The target is Stage 0 sporulation protein A homolog.

Target sequence: MARILICDDSNLSRGNLKKILTTKGHEIVGEAVNGEEACKKYSELKPELVTMDITMPKMDGIAALKKIIQENPRAKVIMISALGQAPKILEAINSGAKSYVTKPFDANKVLSAVDEVLKA

Starting antibody Fv, numbered sequentially along each chain: VH: QVQLVQSGAEVKKPGASVKVSCKGSGYNFTNSLIHWVRQAPGQRLEWIGEIWPKESDAKYNQKFKGRVTLTVDISASTAYMELSSLRSEDTAVYYCARSYRVIRLDIWGQGTLVTVSS VL: DVVMTQSPLSLPVTPGEPASISCRSSQSSPFFNLFRGVNWYLQKPGQSPQLLIYGLFNRYSGVPDRFSGSGSGTDFTLKISRVEAEDVGVYYCMQKVGGLITFGQGTKVEIK

Computed backbone of the complex, before any changes:
């Protein structure tokens, strides 16, 4: 049971991810549609975990990850990626991401990643 | 220039406690974790724990839980490690290290030799 | 309970020759976590450890390009393309898994 911030510019992706997470009993404390909004809401809401899409307008998910880790070096961020984004996934790992999940969402993989990251 | 400067060598008897200091300079002390790592003579590096100065929130290697206490004084930009109930096996050089972003122990203190002997 | 196992433990080298140090993690899965926790450190005689490689293959600032890191699965490698006299010391691999930081046993590199 964790307080989660979802960051993705796609209404459909956010909706799908919210459904997966709330079914397990997690609380969605906020949503963000770009990296700037993600950083602001991270500071305001102090979530236990963030799901962060890599590709977003204004500020992308990698830039947002770096700012969030600078604010809180213990921040738990799971990156959301499309297929073919391996270089961006490696950059996110080196920038402090705790895990990643690929689209399209597999509910079991999403929930497993969340459980592993929350134990850390 | 970013640096960590540790307190001097200590000689202790079994059962005593030791408190080692680690003063950071040249960076924003509250934005990085401080890790503590020890090295017994001829042995590998062994992680003791970490502390987040901003929240004074410590996490410990379970091996040392109950004997080690990590604290900070933000106004002095100083971290402390206190190890109690000392044994001869605790004879080691104790290092502090800053983590920059995840797990980059990039700046290390000079080390503090703690000798435990009767 | 992650164990990092290095090989060899002692590595005598001739300056100018290549050297290779292996590190194996007992952590089998997930592969993603192995990337974020695998670092290499050098402890020169009488000195504190210094960071060489972070995140599997990234050289830390000021580290010569003769040092490179790689890995697959649970097996990781540090390579020195041409060993110099200043490269002597003990090399450690390091990983963070489940909140615990674990170092390998060390590999002592010395001039033969």
């Amino acid at each position: 049971m964790a307080r989660i911030l979802i960051c993705d510019d796609s209404n459909l992706s956010r909706g799908n991810l919210k459904k997966i997470l709330t079914t397990k009993g997690h609380e969605i404390v906020g949503e963000a549609v770009n990296g700037e909004e993600a950083c602001k809401k991270y500071s305001e809401l102090k979530p236990e975990l963030v799901t962060m899409d890599i590709t977003m307008p204004k500020m992308d998910g990698i830039a947002a990850l770096k700012k969030i880790i600078q604010e809180n070096p213990r921040a738990k961020v799971i990156m959301i990626s499309a297929l073919g984004q391996a270089p961006k996934i490696l950059e996110a790992i080196n920038s402090g991401a705790k895990s990643y999940v690929t689209k399209p969402f597999d509910a079991n993989k999403v929930l497993s990643a969340v459980d592993e990251v929350l134990k850390a | 220039q970013v640096q960590l400067v540790q307190s001097g060598a200590e000689v202790k008897k079994p059962g005593a406690s030791v408190k080692v200091s680690c003063k950071g300079s040249g960076y924003n002390f509250t934005n990085s974790l401080i890790h503590w790592v020890r090295q017994a003579p001829g042995q590998r590096l062994e992680w003791i724990g970490e502390i987040w100065p901003k929240e004074s929130d410590a996490k410990y290697n379970q091996k040392f839980k109950g004997r080690v206490t990590l604290t900070v004084d933000i106004s002095a930009s100083t971290a402390y490690m206190e190890l109690s109930s000392l044994r001869s096996e605790d004879t080691a050089v104790y290092y502090c290290a800053r983590s920059y972003r995840v797990i980059r122990l990039d700046i290390w203190g000079q080390g503090t030799l703690v000798t435990v002997s009767s | 309970d992650v164990v990092m196992t290095q090989s060899p433990l002692s590595l005598p080298v001739t300056p100018g020759e290549p050297a290779s140090i292996s590190c194996r993690s007992s952590q089998s899965s997930p592969f993603f976590n192995l990337f974020r926790g695998v670092n290499w450190y050098l402890q020169k005689p009488g000195q504190s450890p210094q960071l060489l490689i972070y995140g599997l293959f990234n050289r830390y600032s000021g580290v010569p390009d003769r040092f490179s890191g790689s890995g697959s699965g649970t097996d990781f490698t540090l390579k020195i393309s041409r060993v110099e006299a200043e490269d002597v010391g003990v090399y450690y691999c390091m990983q963070k898994v489940g909140g615990l930081i674990t170092f390998g046993q060390g590999t002592k590199v010395e001039i033969k």

All structures and outcomes here come from computational prediction, not measurement.

## Variant 1: CDR-H1

Summary for VH Asn31→Ile/Leu33→Asp: a predicted setback against the starting design, which remains the parent. VH Asn31 grazes target Gln70 and Pro73, while VH Leu33 rests against target Pro73 and Arg74. The variant cannot be placed reliably, perhaps because a carboxylate is a poor partner for the nonpolar proline ring.

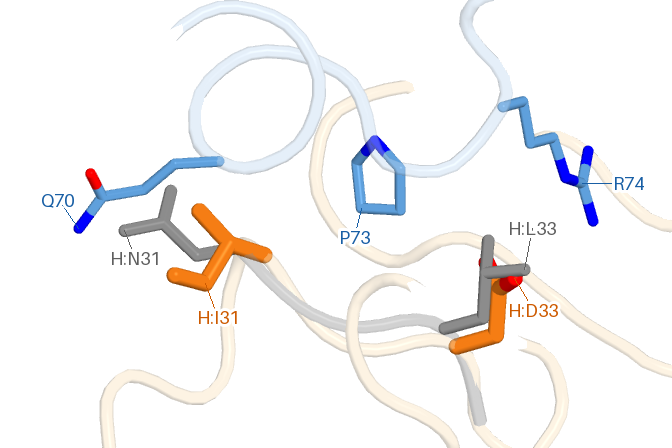
VH Leu33→Asp/Asn31→Ile, with old side chains gray, new ones orange, and target Gln70, Pro73 and Arg74 blue. Each close-up shows one of several predicted models, with close polar atoms joined by dashes; the description keeps to bonds found in a majority of the models.

## Variant 2: CDR-L1

Think of VL Phe31→Trp/Phe32→Tyr/Phe35→Ala as an upgrade to predicted binding. Where VL Phe31 has no consistent contact, the larger tryptophan reaches target Ile89, Ile93 and Tyr100. VL Tyr32 keeps the contact with target Tyr100, adds Ile93 and Ser99, and hydrogen-bonds to Glu116, which a phenylalanine ring cannot do. These gains probably outweigh the packing on target Ile93 that VL Ala35 gives up. All three substitutions carry forward.

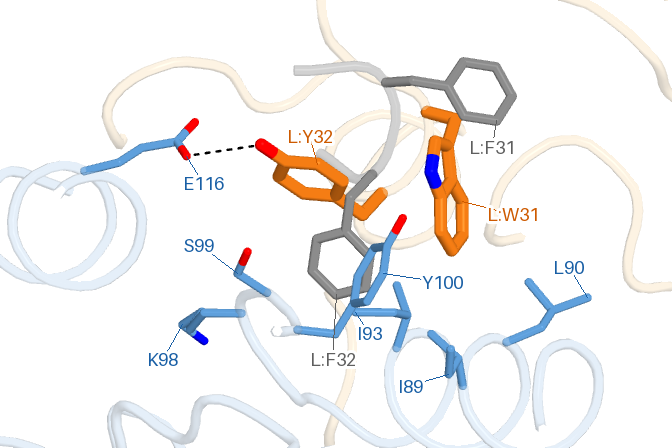
VL Phe32→Tyr/Phe31→Trp beside target Ile89, Ile93, Tyr100 and Glu116.

## Variant 3: CDR-H1 and L1

With VH Leu33→Asp and VL Tyr32→Arg/Arg36→Phe, predicted binding goes down sharply. No dependable pose emerges, so we can only read what is removed: the leucine on target Pro73, the newly gained tyrosine, and VL Arg36 with its hydrogen bond to the target Lys98 backbone. Any of these could matter, and the parent stays.

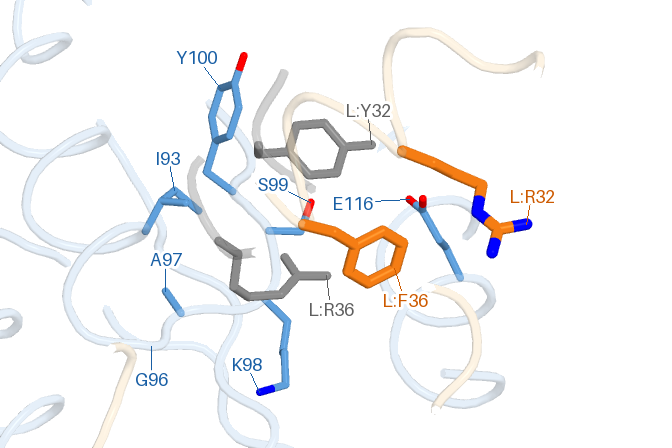
VL Tyr32→Arg/Arg36→Phe overlaid on the parent's pose, near target Lys98, Tyr100 and Glu116.

## Variant 4: CDR-H2, H3 and L1

Summary for VH Lys54→Arg/Arg104→Tyr with VL Trp31→Leu/Arg36→Asp: a large predicted setback. In the parent, VH Lys54 only brushes target Glu71, but VH Arg104 and VL Arg36 hydrogen-bond to the target backbone at Asn94 and Lys98. Removing both arginines along with the broad VL Trp31 ring plausibly explains why the variant has no convincing placement.

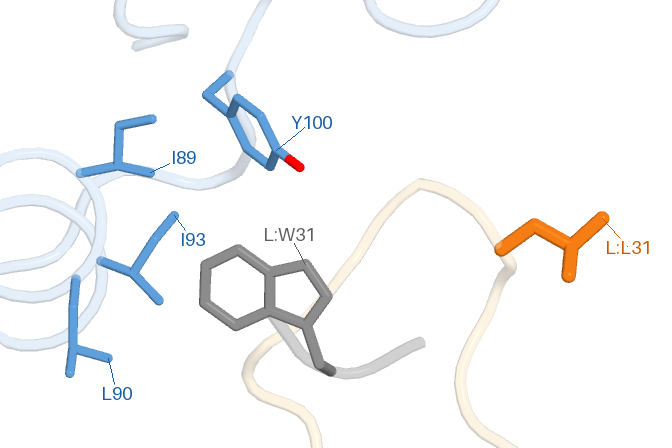
VL Trp31→Leu overlaid on the parent's pose, with target Ile89, Leu90, Ile93 and Tyr100.

## Variant 5: CDR-H1, H3 and L1

Think of VH Thr30→Ala/Asn31→Thr/Arg101→Ile with VL Asn33→Gln as a modelled upgrade. VH Arg101 lies against target Lys66, Ile69 and Ser95; isoleucine keeps only the serine contact but probably relieves repulsion from the lysine. VL Gln33, one methylene longer than asparagine, now hydrogen-bonds to target Glu116, against which VL Tyr32 also settles. VH positions 30 and 31 stay peripheral. Credit cannot be divided, and all four enter the parent.

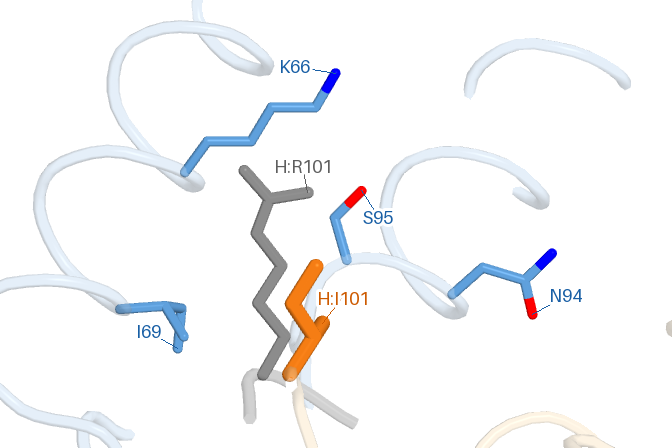
VH Arg101→Ile among target Lys66, Ile69, Asn94 and Ser95.

## Variant 6: CDR-L1

What happens to predicted binding with VL Trp31→Phe/Ala35→Phe/Val38→Ile is that it falls steeply. VL Phe31 loses the tryptophan's packing on target Ile89, Ile93 and Tyr100, plus its hydrogen bond to that tyrosine. VL Phe35 meets target Leu90 and Ile93, but VL Tyr32 leaves Ile93, and VL position 38 remains outside the interface. A new hydrogen bond from VL Asn58 to target Asn94 does not compensate. Bulk seems better placed at VL position 31 than at 35.

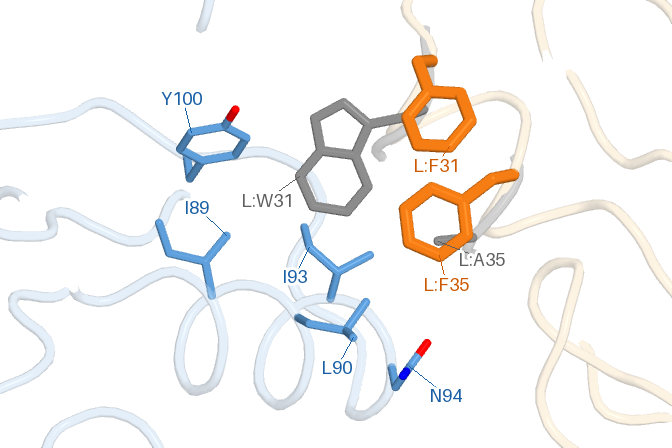
VL Trp31→Phe/Ala35→Phe beside target Ile89, Leu90, Ile93 and Tyr100.

## Variant 7: CDR-H1, H2, L1 and L2

Summary for VH Leu33→Val/Glu50→Tyr with VL Ala35→Leu/Phe57→Lys: a major computed setback. The pose becomes uncertain. Tyrosine cannot reproduce the salt bridge from VH Glu50 to target Arg74, and lysine puts a charge where VL Phe57 covers target Leu90. Those are my main suspects, though the shorter valine near target Pro73 or the larger leucine near Ile93 may contribute.

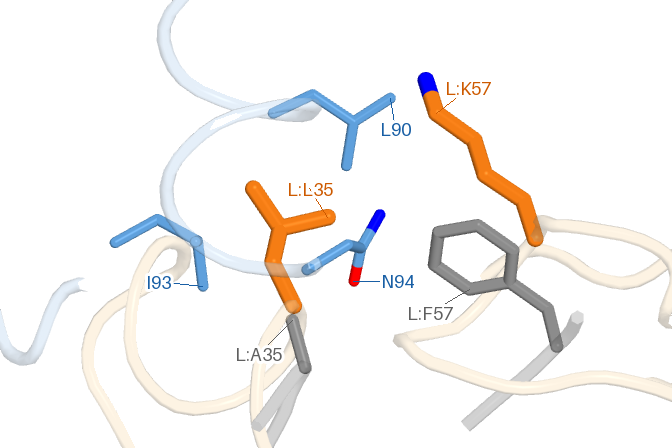
VL Ala35→Leu/Phe57→Lys near target Leu90, Ile93 and Asn94.

## Variant 8: CDR-H2

Think of VH Glu50→Arg/Asp57→Ser as a severe downgrade to predicted binding. Both acids form salt bridges with target Arg74 in the parent, and VH Asp57 adds a backbone hydrogen bond. The variant removes both negative charges, introduces a positive one and finds no reliable pose. This suggests the acidic pair is an anchor, without telling us which acid matters more.

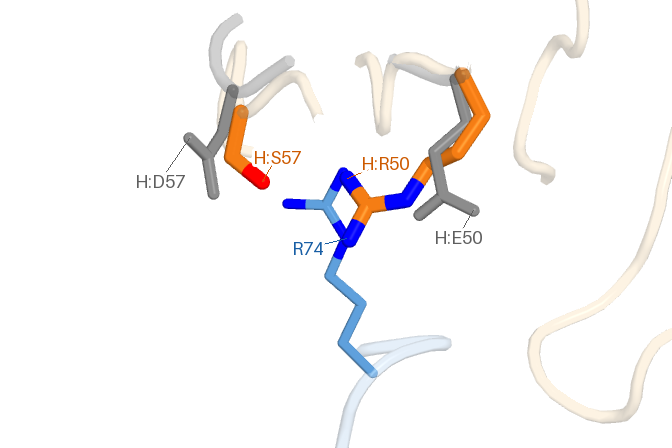
VH Asp57→Ser/Glu50→Arg overlaid on the parent's pose around target Arg74.

## Variant 9: CDR-H1, H2 and L1

With VH Thr31→Gln/Trp52→Phe/Lys59→Gln and VL Arg36→Ile, expected binding drops a long way. In the parent, VH Thr31 is marginal, VH Trp52 covers target Asn72, Pro73 and Arg74, and VH Lys59 leans on that arginine despite their like charges. Losing the hydrogen bond from VL Arg36 to the target backbone is one possible cause, but there is no trustworthy pose to check.

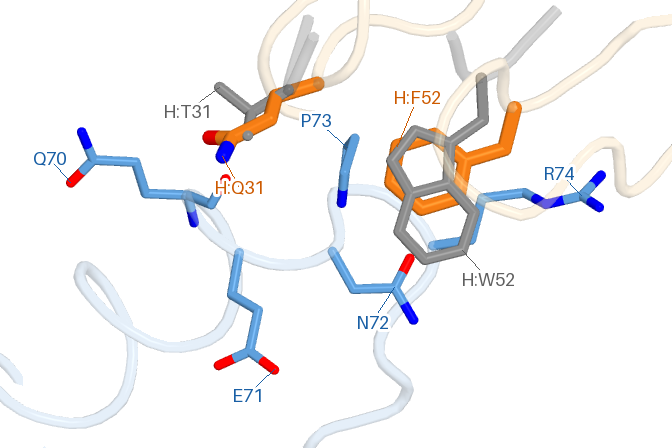
VH Trp52→Phe/Thr31→Gln along target Gln70 through Arg74.

## Variant 10: CDR-H2 and H3

Summary for VH Trp52→Tyr/Val102→Pro: a large predicted setback. Tyrosine brings a hydroxyl to where the tryptophan covers target Asn72 through Arg74. Proline constrains the CDR-H3 backbone where the valine skims target Ile93 through Gly96. Either could disturb the fit, and the modelled complex is too uncertain to distinguish them.

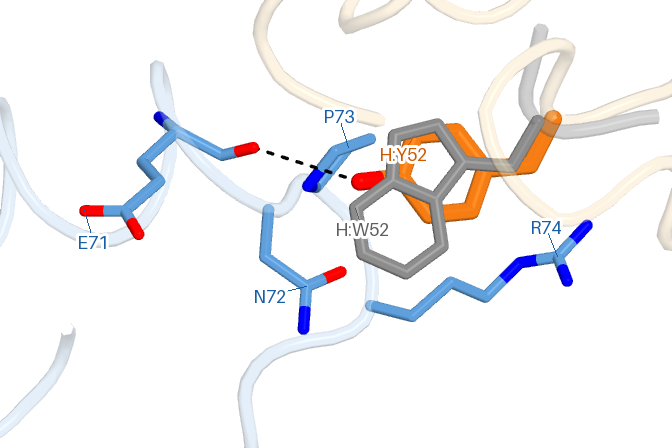
VH Trp52→Tyr beside target Glu71, Asn72, Pro73 and Arg74.

## Variant 11: CDR-H1, L1 and L2

Think of VH Leu33→Phe with VL Trp31→Tyr/Gln33→Tyr/Asn58→Gln as a steep downgrade in modelled binding. No clear pose survives. Tyrosine may not span the hydrophobic patch that VL Trp31 covers, and the new rings could crowd target Pro73 and Glu116, previously met by leucine and glutamine. VL Asn58 has only a glancing contact with target Asn94 to lose.

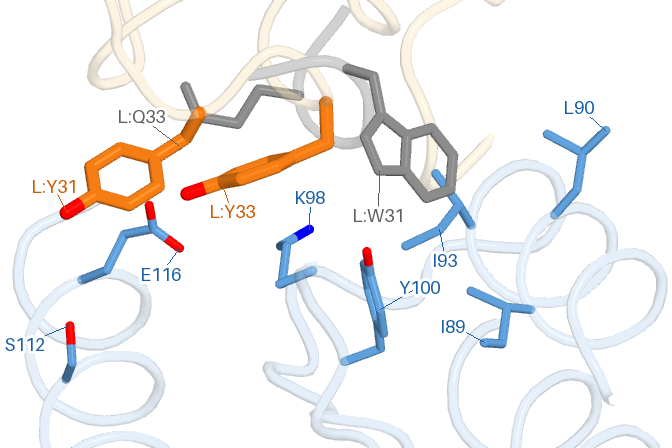
VL Trp31→Tyr/Gln33→Tyr overlaid on the parent's pose, near target Ile93, Tyr100 and Glu116.

## Variant 12: CDR-H1 and H2

What happens to predicted binding with VH Ser32→Asn/Trp52→Phe is that it goes up, and both substitutions are kept. VH Phe52 still covers target Asn72 and Pro73 but releases Arg74, while VH position 32 has no persistent contact before or after. The contacts do not explain the gain. It does suggest that this phenylalanine alone does not account for variant 9.

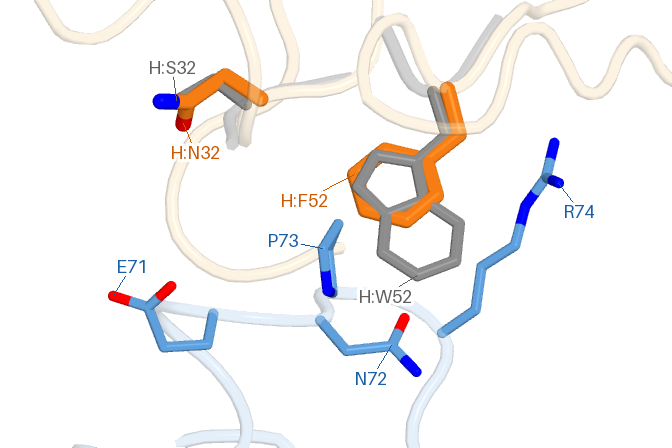
VH Trp52→Phe/Ser32→Asn with target Glu71 through Arg74.

## Variant 13: CDR-H3 and L3

Summary for VH Tyr100→Lys/Val102→Ala/Ile103→Gly with VL Lys96→Ser: a predicted improvement, and the new parent. VH Lys100 just reaches target Ile69 and Pro73, VH Ala102 stays marginal, and the other two positions remain off the interface. Elsewhere, VH Leu33 regains its contact with target Arg74. The smaller side chains may let the loops settle differently, but direct contacts explain little.

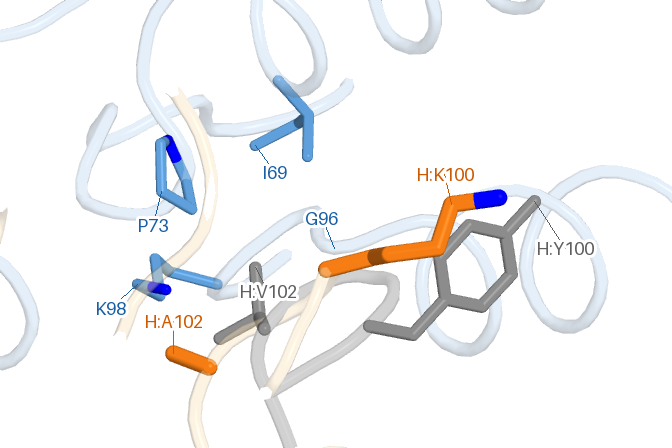
VH Val102→Ala/Tyr100→Lys near target Ile69, Pro73, Gly96 and Lys98.

## Variant 14: CDR-H1 and L1

Think of VH Thr31→Leu with VL Tyr32→Thr as a heavy downgrade to computed binding. VH Leu31 brushes the same residues as before, whereas VL Thr32 loses the tyrosine's contacts with target Ile93, Ser99, Tyr100 and Glu116. VL Trp31 also leaves target Leu90, and VL Arg36 loses its hydrogen bonds to the target backbone at Ala97 and Lys98. I infer that the tyrosine helps seat its neighbours too.

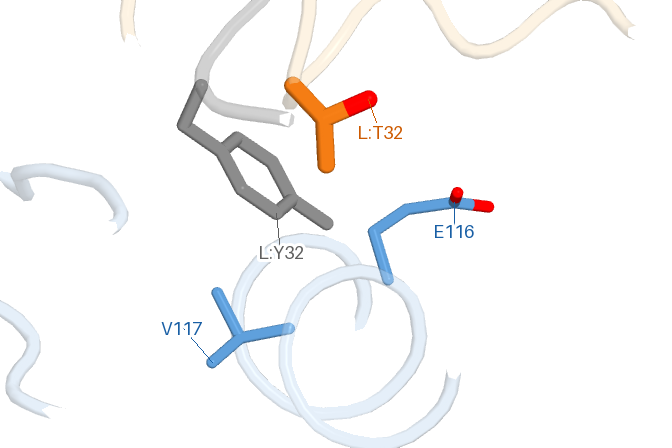
VL Tyr32→Thr, with the parent overlaid on the variant's pose, near target Glu116 and Val117.

## Variant 15: CDR-L3

With VL Val97→Ile/Gly99→Asp, predicted binding goes up, and both substitutions carry forward. Neither original residue engages the target, and afterwards only VL Asp99 grazes target Ala120. VL Asn58 gains a hydrogen bond to target Asn94, while VL Arg36 loses one to the target Ala97 backbone. That trade offers no clear explanation, so the benefit may be indirect.

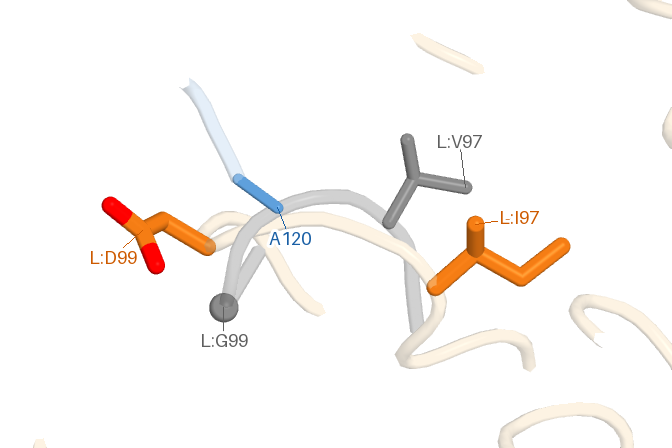
VL Gly99→Asp/Val97→Ile with target Ala120.

## Variant 16: CDR-H1, H2, H3 and L1

Summary for VH Leu33→Val/Ala58→Ser/Ile101→Leu with VL Tyr32→Lys: a large predicted setback. The VH substitutions are conservative, at positions near target Pro73, Arg74 and Ser95. Lysine could in principle pair with target Glu116, but it lacks the flat ring that VL Tyr32 lays against target Ile93 and Tyr100. That seems the likeliest cause, though no firm pose supports it.

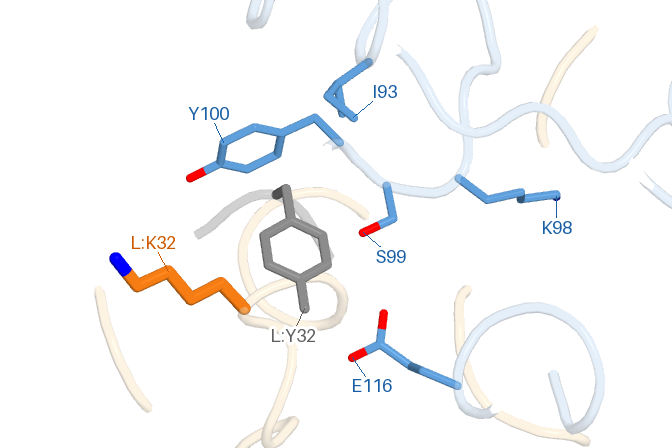
VL Tyr32→Lys overlaid on the parent's pose, beside target Ile93, Ser99, Tyr100 and Glu116.

## Variant 17: CDR-H2, H3 and L1

Think of VH Lys54→Arg/Lys100→Tyr/Ala102→Phe with VL Gln33→Met as a downgrade to predicted binding. The parent's VH Lys54 forms a salt bridge with target Glu71, which arginine exchanges for packing and a backbone hydrogen bond. VL Met33 touches target Glu116 without the glutamine's hydrogen bond, and VL Asn58 loses its bond to target Asn94. The new CDR-H3 rings add no firm contact, so the lost polar pairings probably explain the decline.

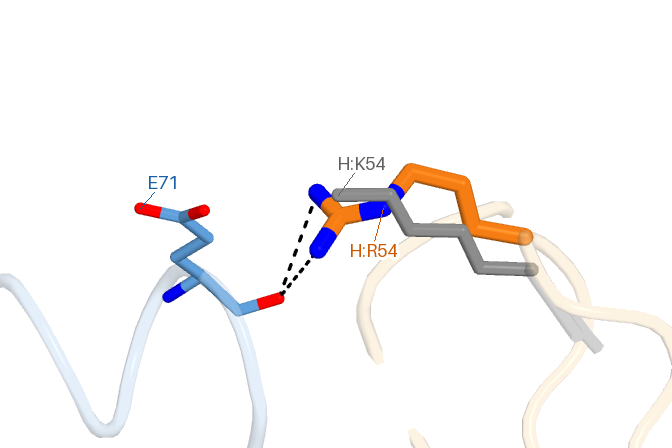
VH Lys54→Arg beside target Glu71.

## The resulting design and the target's preferences

The best design is variant 15, which also carries the substitutions of variants 2, 5, 12 and 13. It is predicted to bind far better than the starting Fv, with a confidently modelled interface.

Final sequence: VH: QVQLVQSGAEVKKPGASVKVSCKGSGYNFATNLIHWVRQAPGQRLEWIGEIFPKESDAKYNQKFKGRVTLTVDISASTAYMELSSLRSEDTAVYYCARSKIAGRLDIWGQGTLVTVSS VL: DVVMTQSPLSLPVTPGEPASISCRSSQSSPWYQLARGVNWYLQKPGQSPQLLIYGLFNRYSGVPDRFSGSGSGTDFTLKISRVEAEDVGVYYCMQSIGDLITFGQGTKVEIK

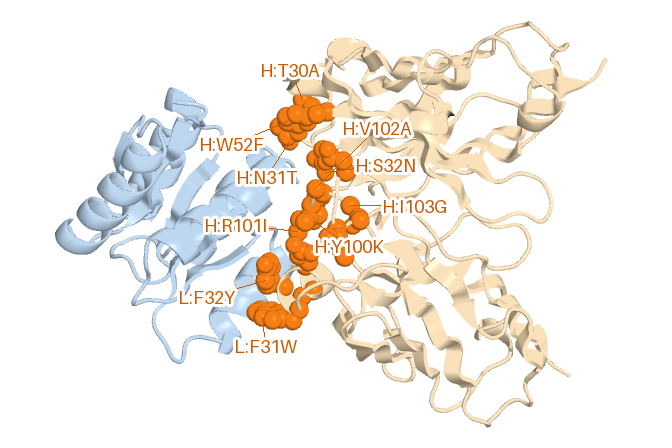
The final complex, with the target pale blue, the binder pale orange, and side chains that differ from the start as orange spheres.

Around target Arg74, the predictions favor two acids, VH Glu50 and Asp57. Beside them, hydrophobic VH Leu33 and Phe52 cover target Pro73, and VH Lys54 pairs with target Glu71. Near target Lys66 and Ser95, uncharged VH Ile101 appears preferable to arginine.

On the target patch formed by Ile89, Leu90, Ile93 and Tyr100, they favor large aromatics that can also hydrogen-bond, VL Trp31 and Tyr32, accompanied by VL Phe57 and a small residue at VL position 35. Polar partners complete the site: VL Tyr32 and Gln33 for target Glu116, VL Asn58 for target Asn94, and VH Arg104 and VL Arg36 for the target backbone at Asn94 and Lys98.

The predictions argue against removing the acidic pair, shrinking the two CDR-L1 aromatics, or replacing VH Leu33 or VL Arg36. Because every variant combines substitutions, these preferences for individual positions remain inferences.